# Designing a minibinder against UPF0235 protein I862_03615

The target is UPF0235 protein I862_03615 from Alphaproteobacteria, or possibly one domain of it.

Target sequence: MPKNFLKISVKVSPQSKNDEVLEFLQDMDSRYFMRVRVKAPPQGGEANEAVIKLLSKYFDLAKSNIEIILGAASKQKVIRIVDFSDEIIVKKVQKNLFT

Starting 94-residue binder: ESFEDIDLDELLTNPRARERYFRRLYRVLEGDGDTLEEVLDSAVRYLARERSDVRGARRFLEYFYAYLIFEGDDDDDEDDAIRRIFEKLLRAIQ

Predicted structure:
Amino acid sequence: MPKNFLKISVKVSPQSKNDEVLEFLQDMDSRYFMRVRVKAPPQGGEANEAVIKLLSKYFDLAKSNIEIILGAASKQKVIRIVDFSDEIIVKKVQKNLFT
Amino acid sequence: ESFEDIDLDELLTNPRARERYFRRLYRVLEGDGDTLEEVLDSAVRYLARERSDVRGARRFLEYFYAYLIFEGDDDDDEDDAIRRIFEKLLRAIQ
């Protein structure tokens, strides 16, 4: 059993200039949202692999702990992460659009 | 489409009411990008000043931003434009 898990709604922009996380937000219902860019083309396998690699680096988390559970063929995906550092989540999540 | 009908307490506590309200608002805005900022400015002025609820107005904006970006099918440039509008409005209610 994993220690913890988290679901993130991720909007992916393929064929971008670089691989980057643009926003990581939490709403009033404690749901997590993320906008990302990847250089990879929109073909599901390449963009998906790039997203998993990007989030692995972003969360300091092994790729095997990151899974696209919905929307593999869509730019709007649901990604589950497990065994993550709570401190990294708190540090990375944006509580305000300006701070 | 009256912002006087906004029940902020229900929107903040009832996800179904929130979804229905946001879907209705989105339909009004879909056909005219120029009205997005105007409509939201009216809503936040109502919440912040008429209801004296700056925190609620801020939460309304943040939640609707998430709805627009993640329920919408807009491209990256459009999402960036939406973000700038919300940043401007959030700054104005501080």

The target's site spans strands and loops. It includes basic residues (Lys11, Arg35, Arg37, Lys75), acidic ones (Glu23, Asp27, Asp29) and nonpolar ones (Leu25, Met28, Phe33, Leu97, Phe98).

Structures and binding changes alike come from a computer model's assessment of each mutant, not from measurement. Every replacement is in the binder and is made on the current lead, the best design up to that point.

## 1. Position 74

Phenylalanine in place of Asp74 is predicted to strengthen binding. Both versions of this loop residue form backbone hydrogen bonds with target Lys11 and Lys75, so the contacts do not explain the gain. The mutant becomes the current lead.

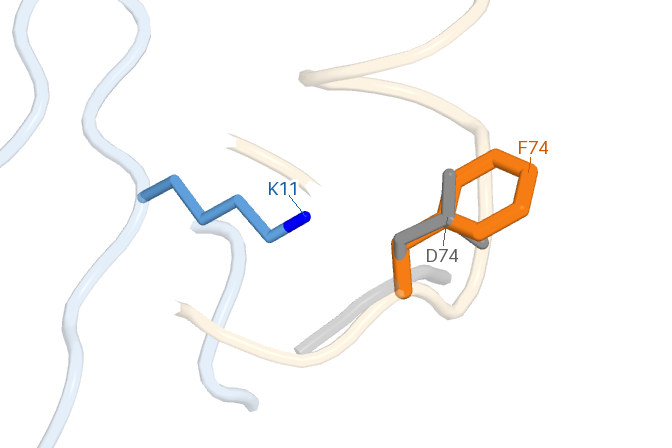
Phenylalanine (orange) in place of Asp74 (gray), with target Lys11 in blue. Here and below, any dashes link polar atoms that lie close in one sampled model; some don't hold up in repeat predictions, and the text doesn't count them.

## 2. Positions 62 and 63

Together, glutamine in place of Glu62 and serine in place of Tyr63 are predicted to strengthen binding. On helix 4, Gln62 keeps the contact with target Leu97, hydrogen-bonds to its backbone and reaches Asn96. Ser63 hydrogen-bonds to the backbone of target Met28, a residue the tyrosine only grazes. Either new bond may help, and both replacements carry forward.

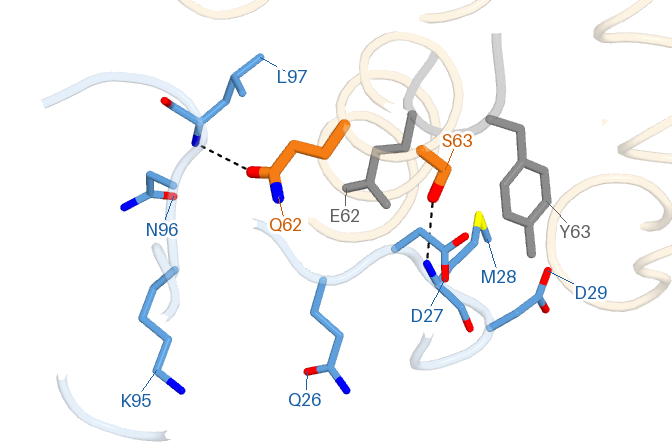
Glutamine and serine in place of Glu62 and Tyr63, with target Met28, Asn96 and Leu97.

## 3. Position 94

Asparagine in place of Gln94 leaves predicted binding about the same. Neither amide holds a lasting target contact from the binder's C-terminus, and the current lead stands.

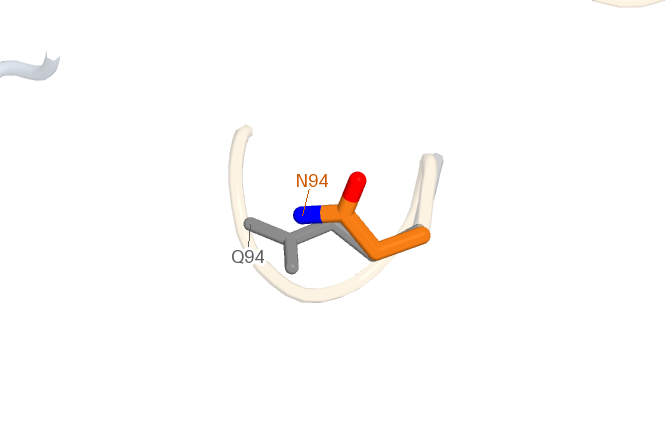
Asparagine in place of Gln94, with no target residue near enough to show.

## 4. Position 87

With lysine in place of Glu87, little change in binding is predicted. Either side chain rests against target Phe98 from helix 5, suggesting that this contact is indifferent to charge. Glu87 stays.

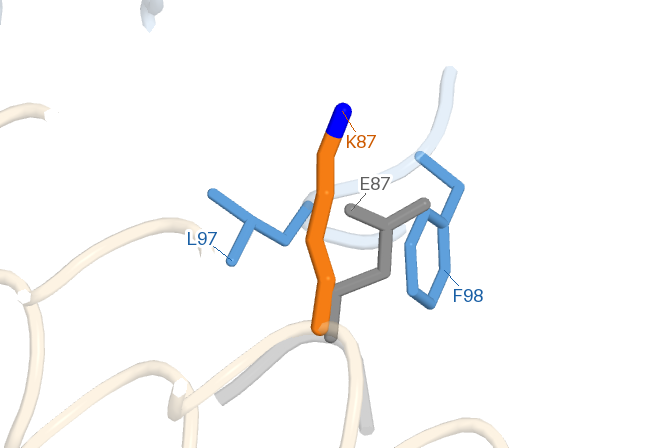
Lysine in place of Glu87, beside target Leu97 and Phe98.

## 5. Positions 66 and 83

Leucine in place of Ala66 and lysine in place of Arg83 are predicted to leave binding much as it is. On helix 4, leucine extends alanine's contact with target Phe33 to Leu25 and Asp27. On helix 5, lysine preserves the salt bridge to target Glu23. Neither is kept.

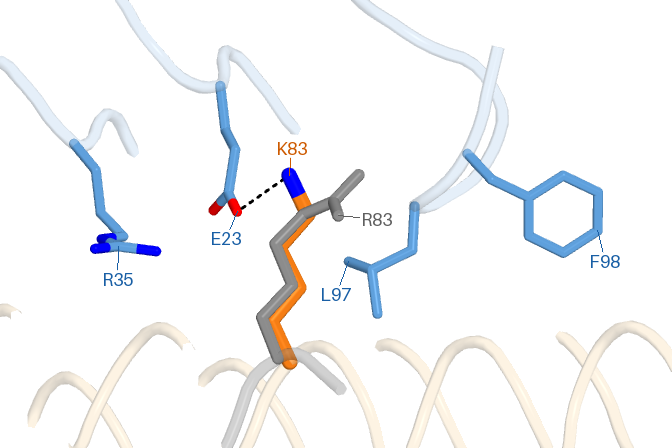
Lysine in place of Arg83, with target Glu23, Arg35, Leu97 and Phe98.

## 6. Position 69

Valine in place of Ile69 has little predicted effect on binding. The shorter helix 4 residue retains the backbone hydrogen bond to target Lys11 and touches Phe33 instead of Arg35, apparently an even trade. Ile69 remains.

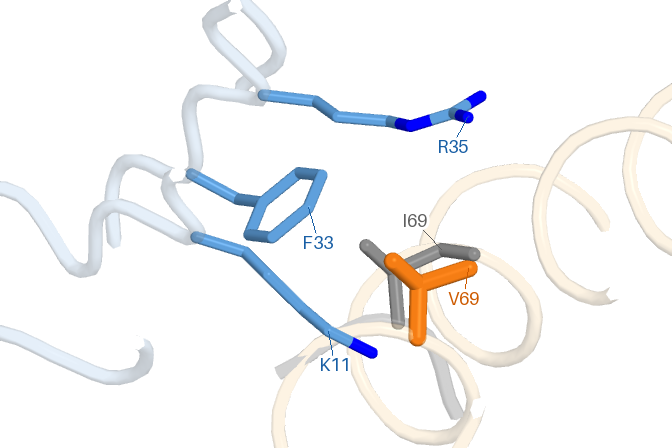
Valine in place of Ile69, near target Lys11, Phe33 and Arg35.

## 7. Positions 66 and 75

Predicted binding holds steady with methionine in place of Ala66 and glutamine in place of Asp75. Methionine reaches beyond target Phe33 to Leu25, Gln26 and Asp27, while the binder's loop residue 75 only brushes target Lys75 in either form. The mutant is set aside.

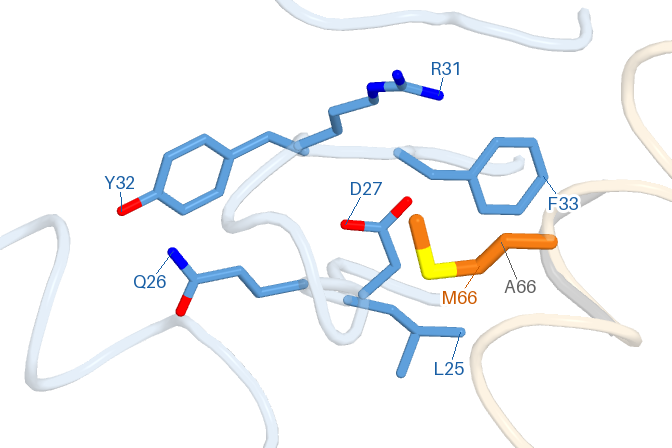
Methionine in place of Ala66, with target Leu25, Gln26, Asp27 and Phe33.

## 8. Position 74

Tyrosine in place of Phe74 is predicted neither to strengthen nor to weaken binding appreciably. The backbone bonds to target Lys11 and Lys75 persist, and the added hydroxyl finds no steady target partner. Phe74 stays.

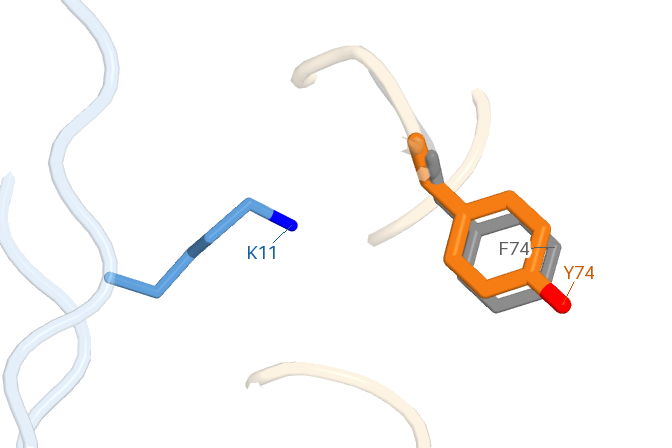
Tyrosine in place of Phe74, beside target Lys11.

## 9. Position 80

Leucine in place of Asp80 is predicted to weaken binding. From helix 5, the aspartate forms salt bridges with target Arg35 and Arg37, whereas leucine makes no lasting contact. Losing this charge pairing is the likely cost, and the current lead keeps Asp80.

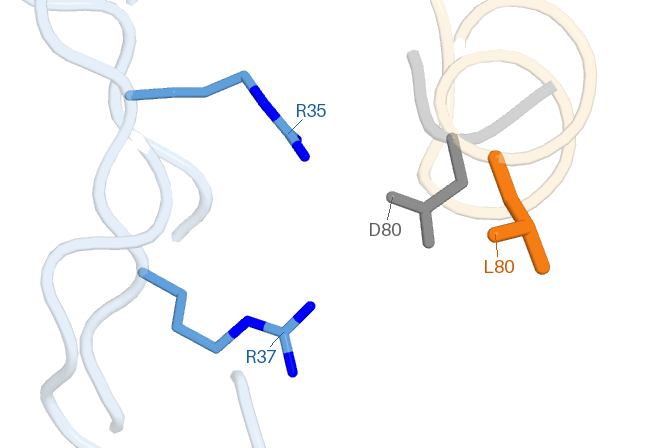
Leucine in place of Asp80, with target Arg35 and Arg37.

## 10. Position 83

Glutamate in place of Arg83 makes little difference to predicted binding. The salt bridge to target Glu23 gives way to a close approach of like charges, but the new acid pairs with target Arg35, which may compensate. Arg83 is retained.

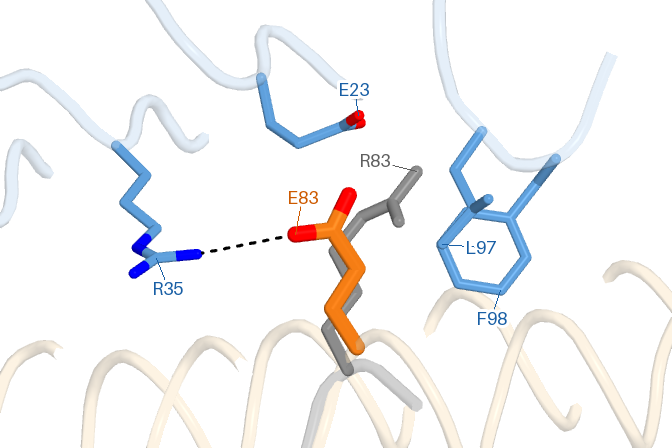
Glutamate in place of Arg83, near target Glu23 and Arg35.

## 11. Position 83

Binding is predicted to stay about level with methionine in place of Arg83. Methionine only skims target Glu23 and Leu97, so arginine's salt bridge to Glu23 appears dispensable. The current lead is unchanged.

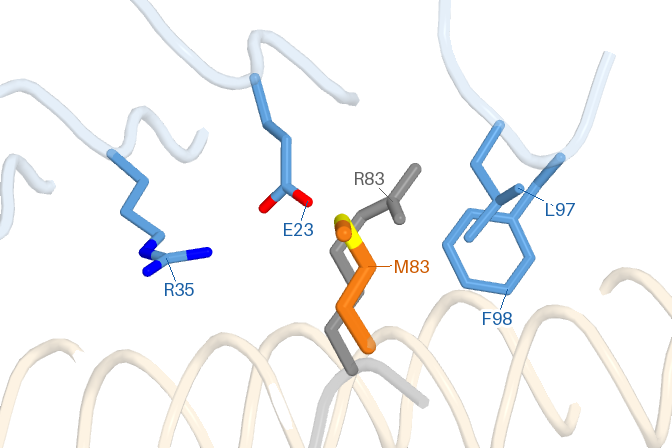
Methionine in place of Arg83, with target Glu23, Leu97 and Phe98.

## 12. Positions 70 and 83

Threonine in place of Phe70, combined with asparagine in place of Arg83, is predicted to weaken binding. Phe70, on helix 4, lies against target Ser9, Val10, Phe33, Gln76 and Lys77, a surface the small threonine hardly reaches. Asn83 hydrogen-bonds to target Glu23 instead of forming a salt bridge. Since position 83 tolerates other replacements, the lost ring is the likelier cause, though it is not tested alone. Neither replacement is kept.

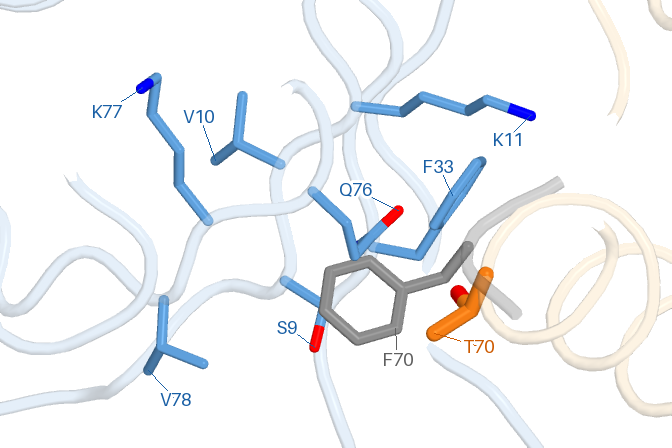
Threonine in place of Phe70, with target Ser9, Val10, Phe33, Gln76 and Lys77.

## 13. Positions 63 and 76

A mutant with glutamine in place of Ser63 and asparagine in place of Asp76 has weaker predicted binding and is dropped. Gln63 keeps the bond to the backbone of target Met28. On helix 5, neutral Asn76 still hydrogen-bonds to target Ser13 and Arg35 but loses the salt bridges to Arg35 and Arg37. The missing charge may be responsible, although binder Arg18 and Arg59 also lose interactions with target Met28.

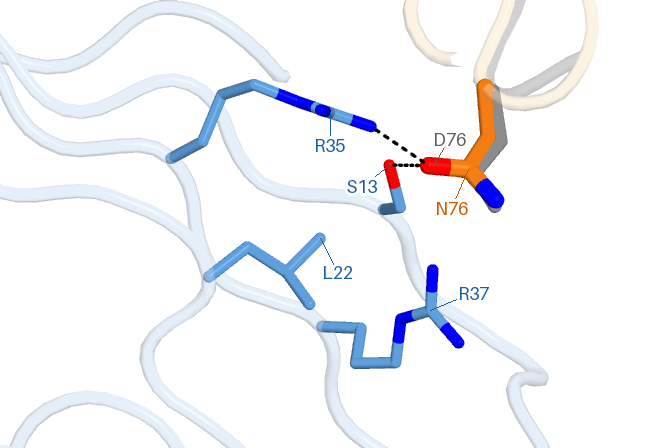
Asparagine in place of Asp76, near target Ser13, Arg35 and Arg37.

## 14. Positions 73 and 80

Glycine in place of Asp73 and arginine in place of Asp80 are predicted to weaken binding greatly. The binder's loop loses its salt bridge to target Lys75, and position 80 loses those to Arg35 and Arg37. Neither new residue holds a target contact, and arginine may be repelled by this basic surface. The effects cannot be separated, and both aspartates stay.

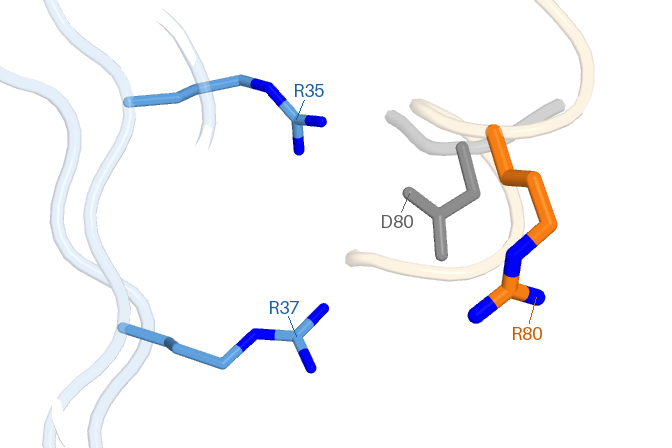
Arginine in place of Asp80, with target Arg35 and Arg37.

## 15. Position 86

Leucine in place of Phe86 leaves predicted binding essentially unchanged. On helix 5, leucine settles against target Phe98, which the original ring only grazes, while binder Leu90 loses contact with target Leu97. Phe86 remains.

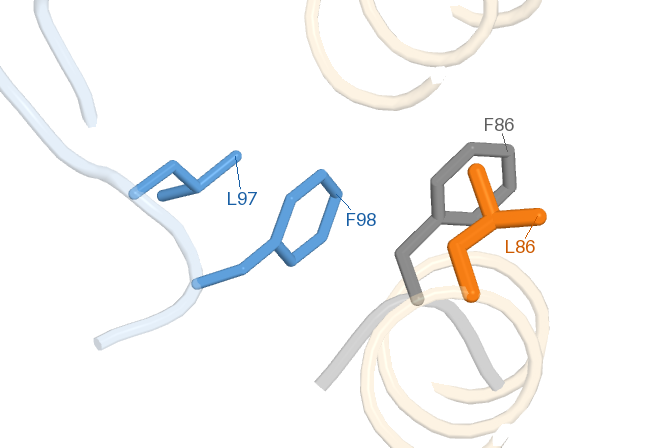
Leucine in place of Phe86, beside target Leu97 and Phe98.

## 16. Position 59

Glutamate in place of Arg59 is predicted to be roughly neutral for binding. This helix 4 position still touches target Met28 but gives up a hydrogen bond to its backbone, seemingly at little cost. Arg59 stays.

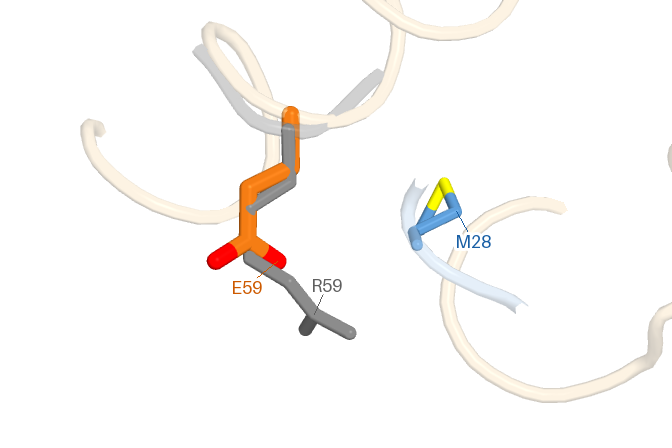
Glutamate in place of Arg59, next to target Met28.

## 17. Position 90

Alanine in place of Leu90 is predicted to strengthen binding. On helix 5, leucine touches target Leu97 and Phe98, and alanine only Phe98. Meanwhile, binder Tyr65 gains contact with target Phe98, and binder Arg83 hydrogen-bonds to the backbone of target Leu97. The smaller side chain may let the target's C-terminal segment settle more favorably. This mutant becomes the current lead.

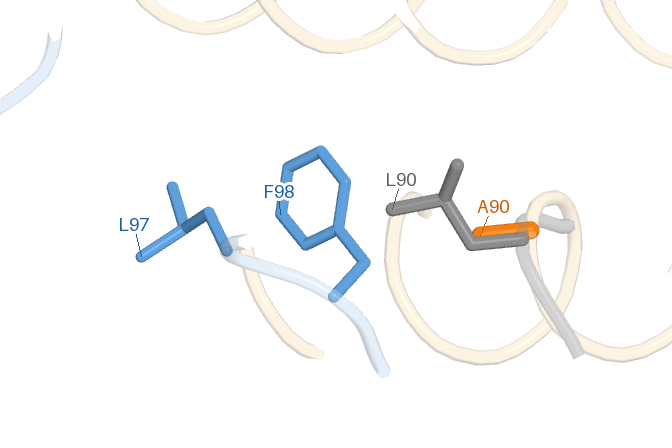
Alanine in place of Leu90, with target Leu97 and Phe98.

## 18. Positions 58 and 66

Glutamate in place of Arg58, along with isoleucine in place of Ala66, is predicted to weaken binding. Position 58, on helix 4, has only glancing target contact either way. Isoleucine adds contacts with target Leu25 and Asp27, but binder Phe70 no longer lies against target Gln76 and Lys77. Leucine and methionine appear tolerated at 66, so isoleucine's branching near the backbone, or the charge reversal at 58, may be responsible. Neither is kept.

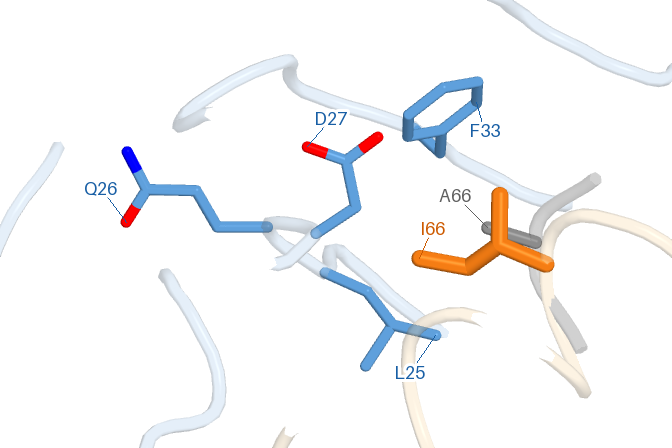
Isoleucine in place of Ala66, near target Leu25, Asp27 and Phe33.

## The final design and what the target favors

The best design carries Gln62, Ser63, Phe74 and Ala90, and is predicted to bind far more strongly than the starting binder.

Final sequence: ESFEDIDLDELLTNPRARERYFRRLYRVLEGDGDTLEEVLDSAVRYLARERSDVRGARRFLQSFYAYLIFEGDFDDDEDDAIRRIFEKLARAIQ

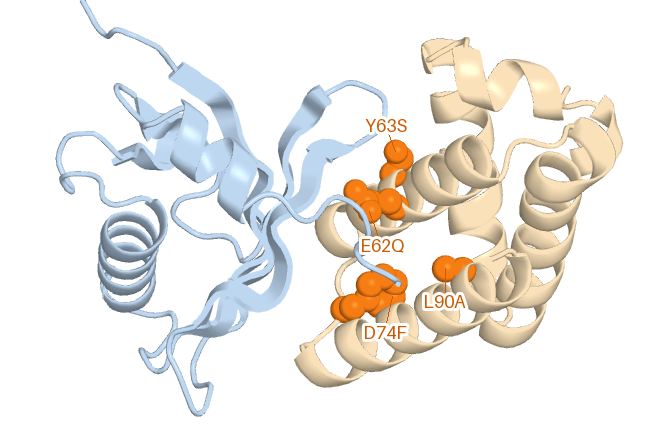
The final complex, with the target pale blue, the binder pale orange and the replaced side chains as orange spheres.

The predictions favor acidic binder residues facing the target's basic patch, most clearly Asp80 against Arg35 and Arg37. Double mutants suggest the same for binder Asp73 and Asp76, and point to a large ring at 70 beside target Phe33. Glutamine at 62 and serine at 63, both bonding to the target's backbone, are favored as a pair. So are an aromatic residue at 74 and a small one at 90, next to target Phe98.

Binder positions 59, 69, 83, 86, 87 and 94 tolerate the single replacements tried, and extra bulk at 66 shows no predicted benefit. The predictions argue against neutralizing or reversing the aspartates that form salt bridges, shrinking Phe70, or combining glutamate at 58 with isoleucine at 66.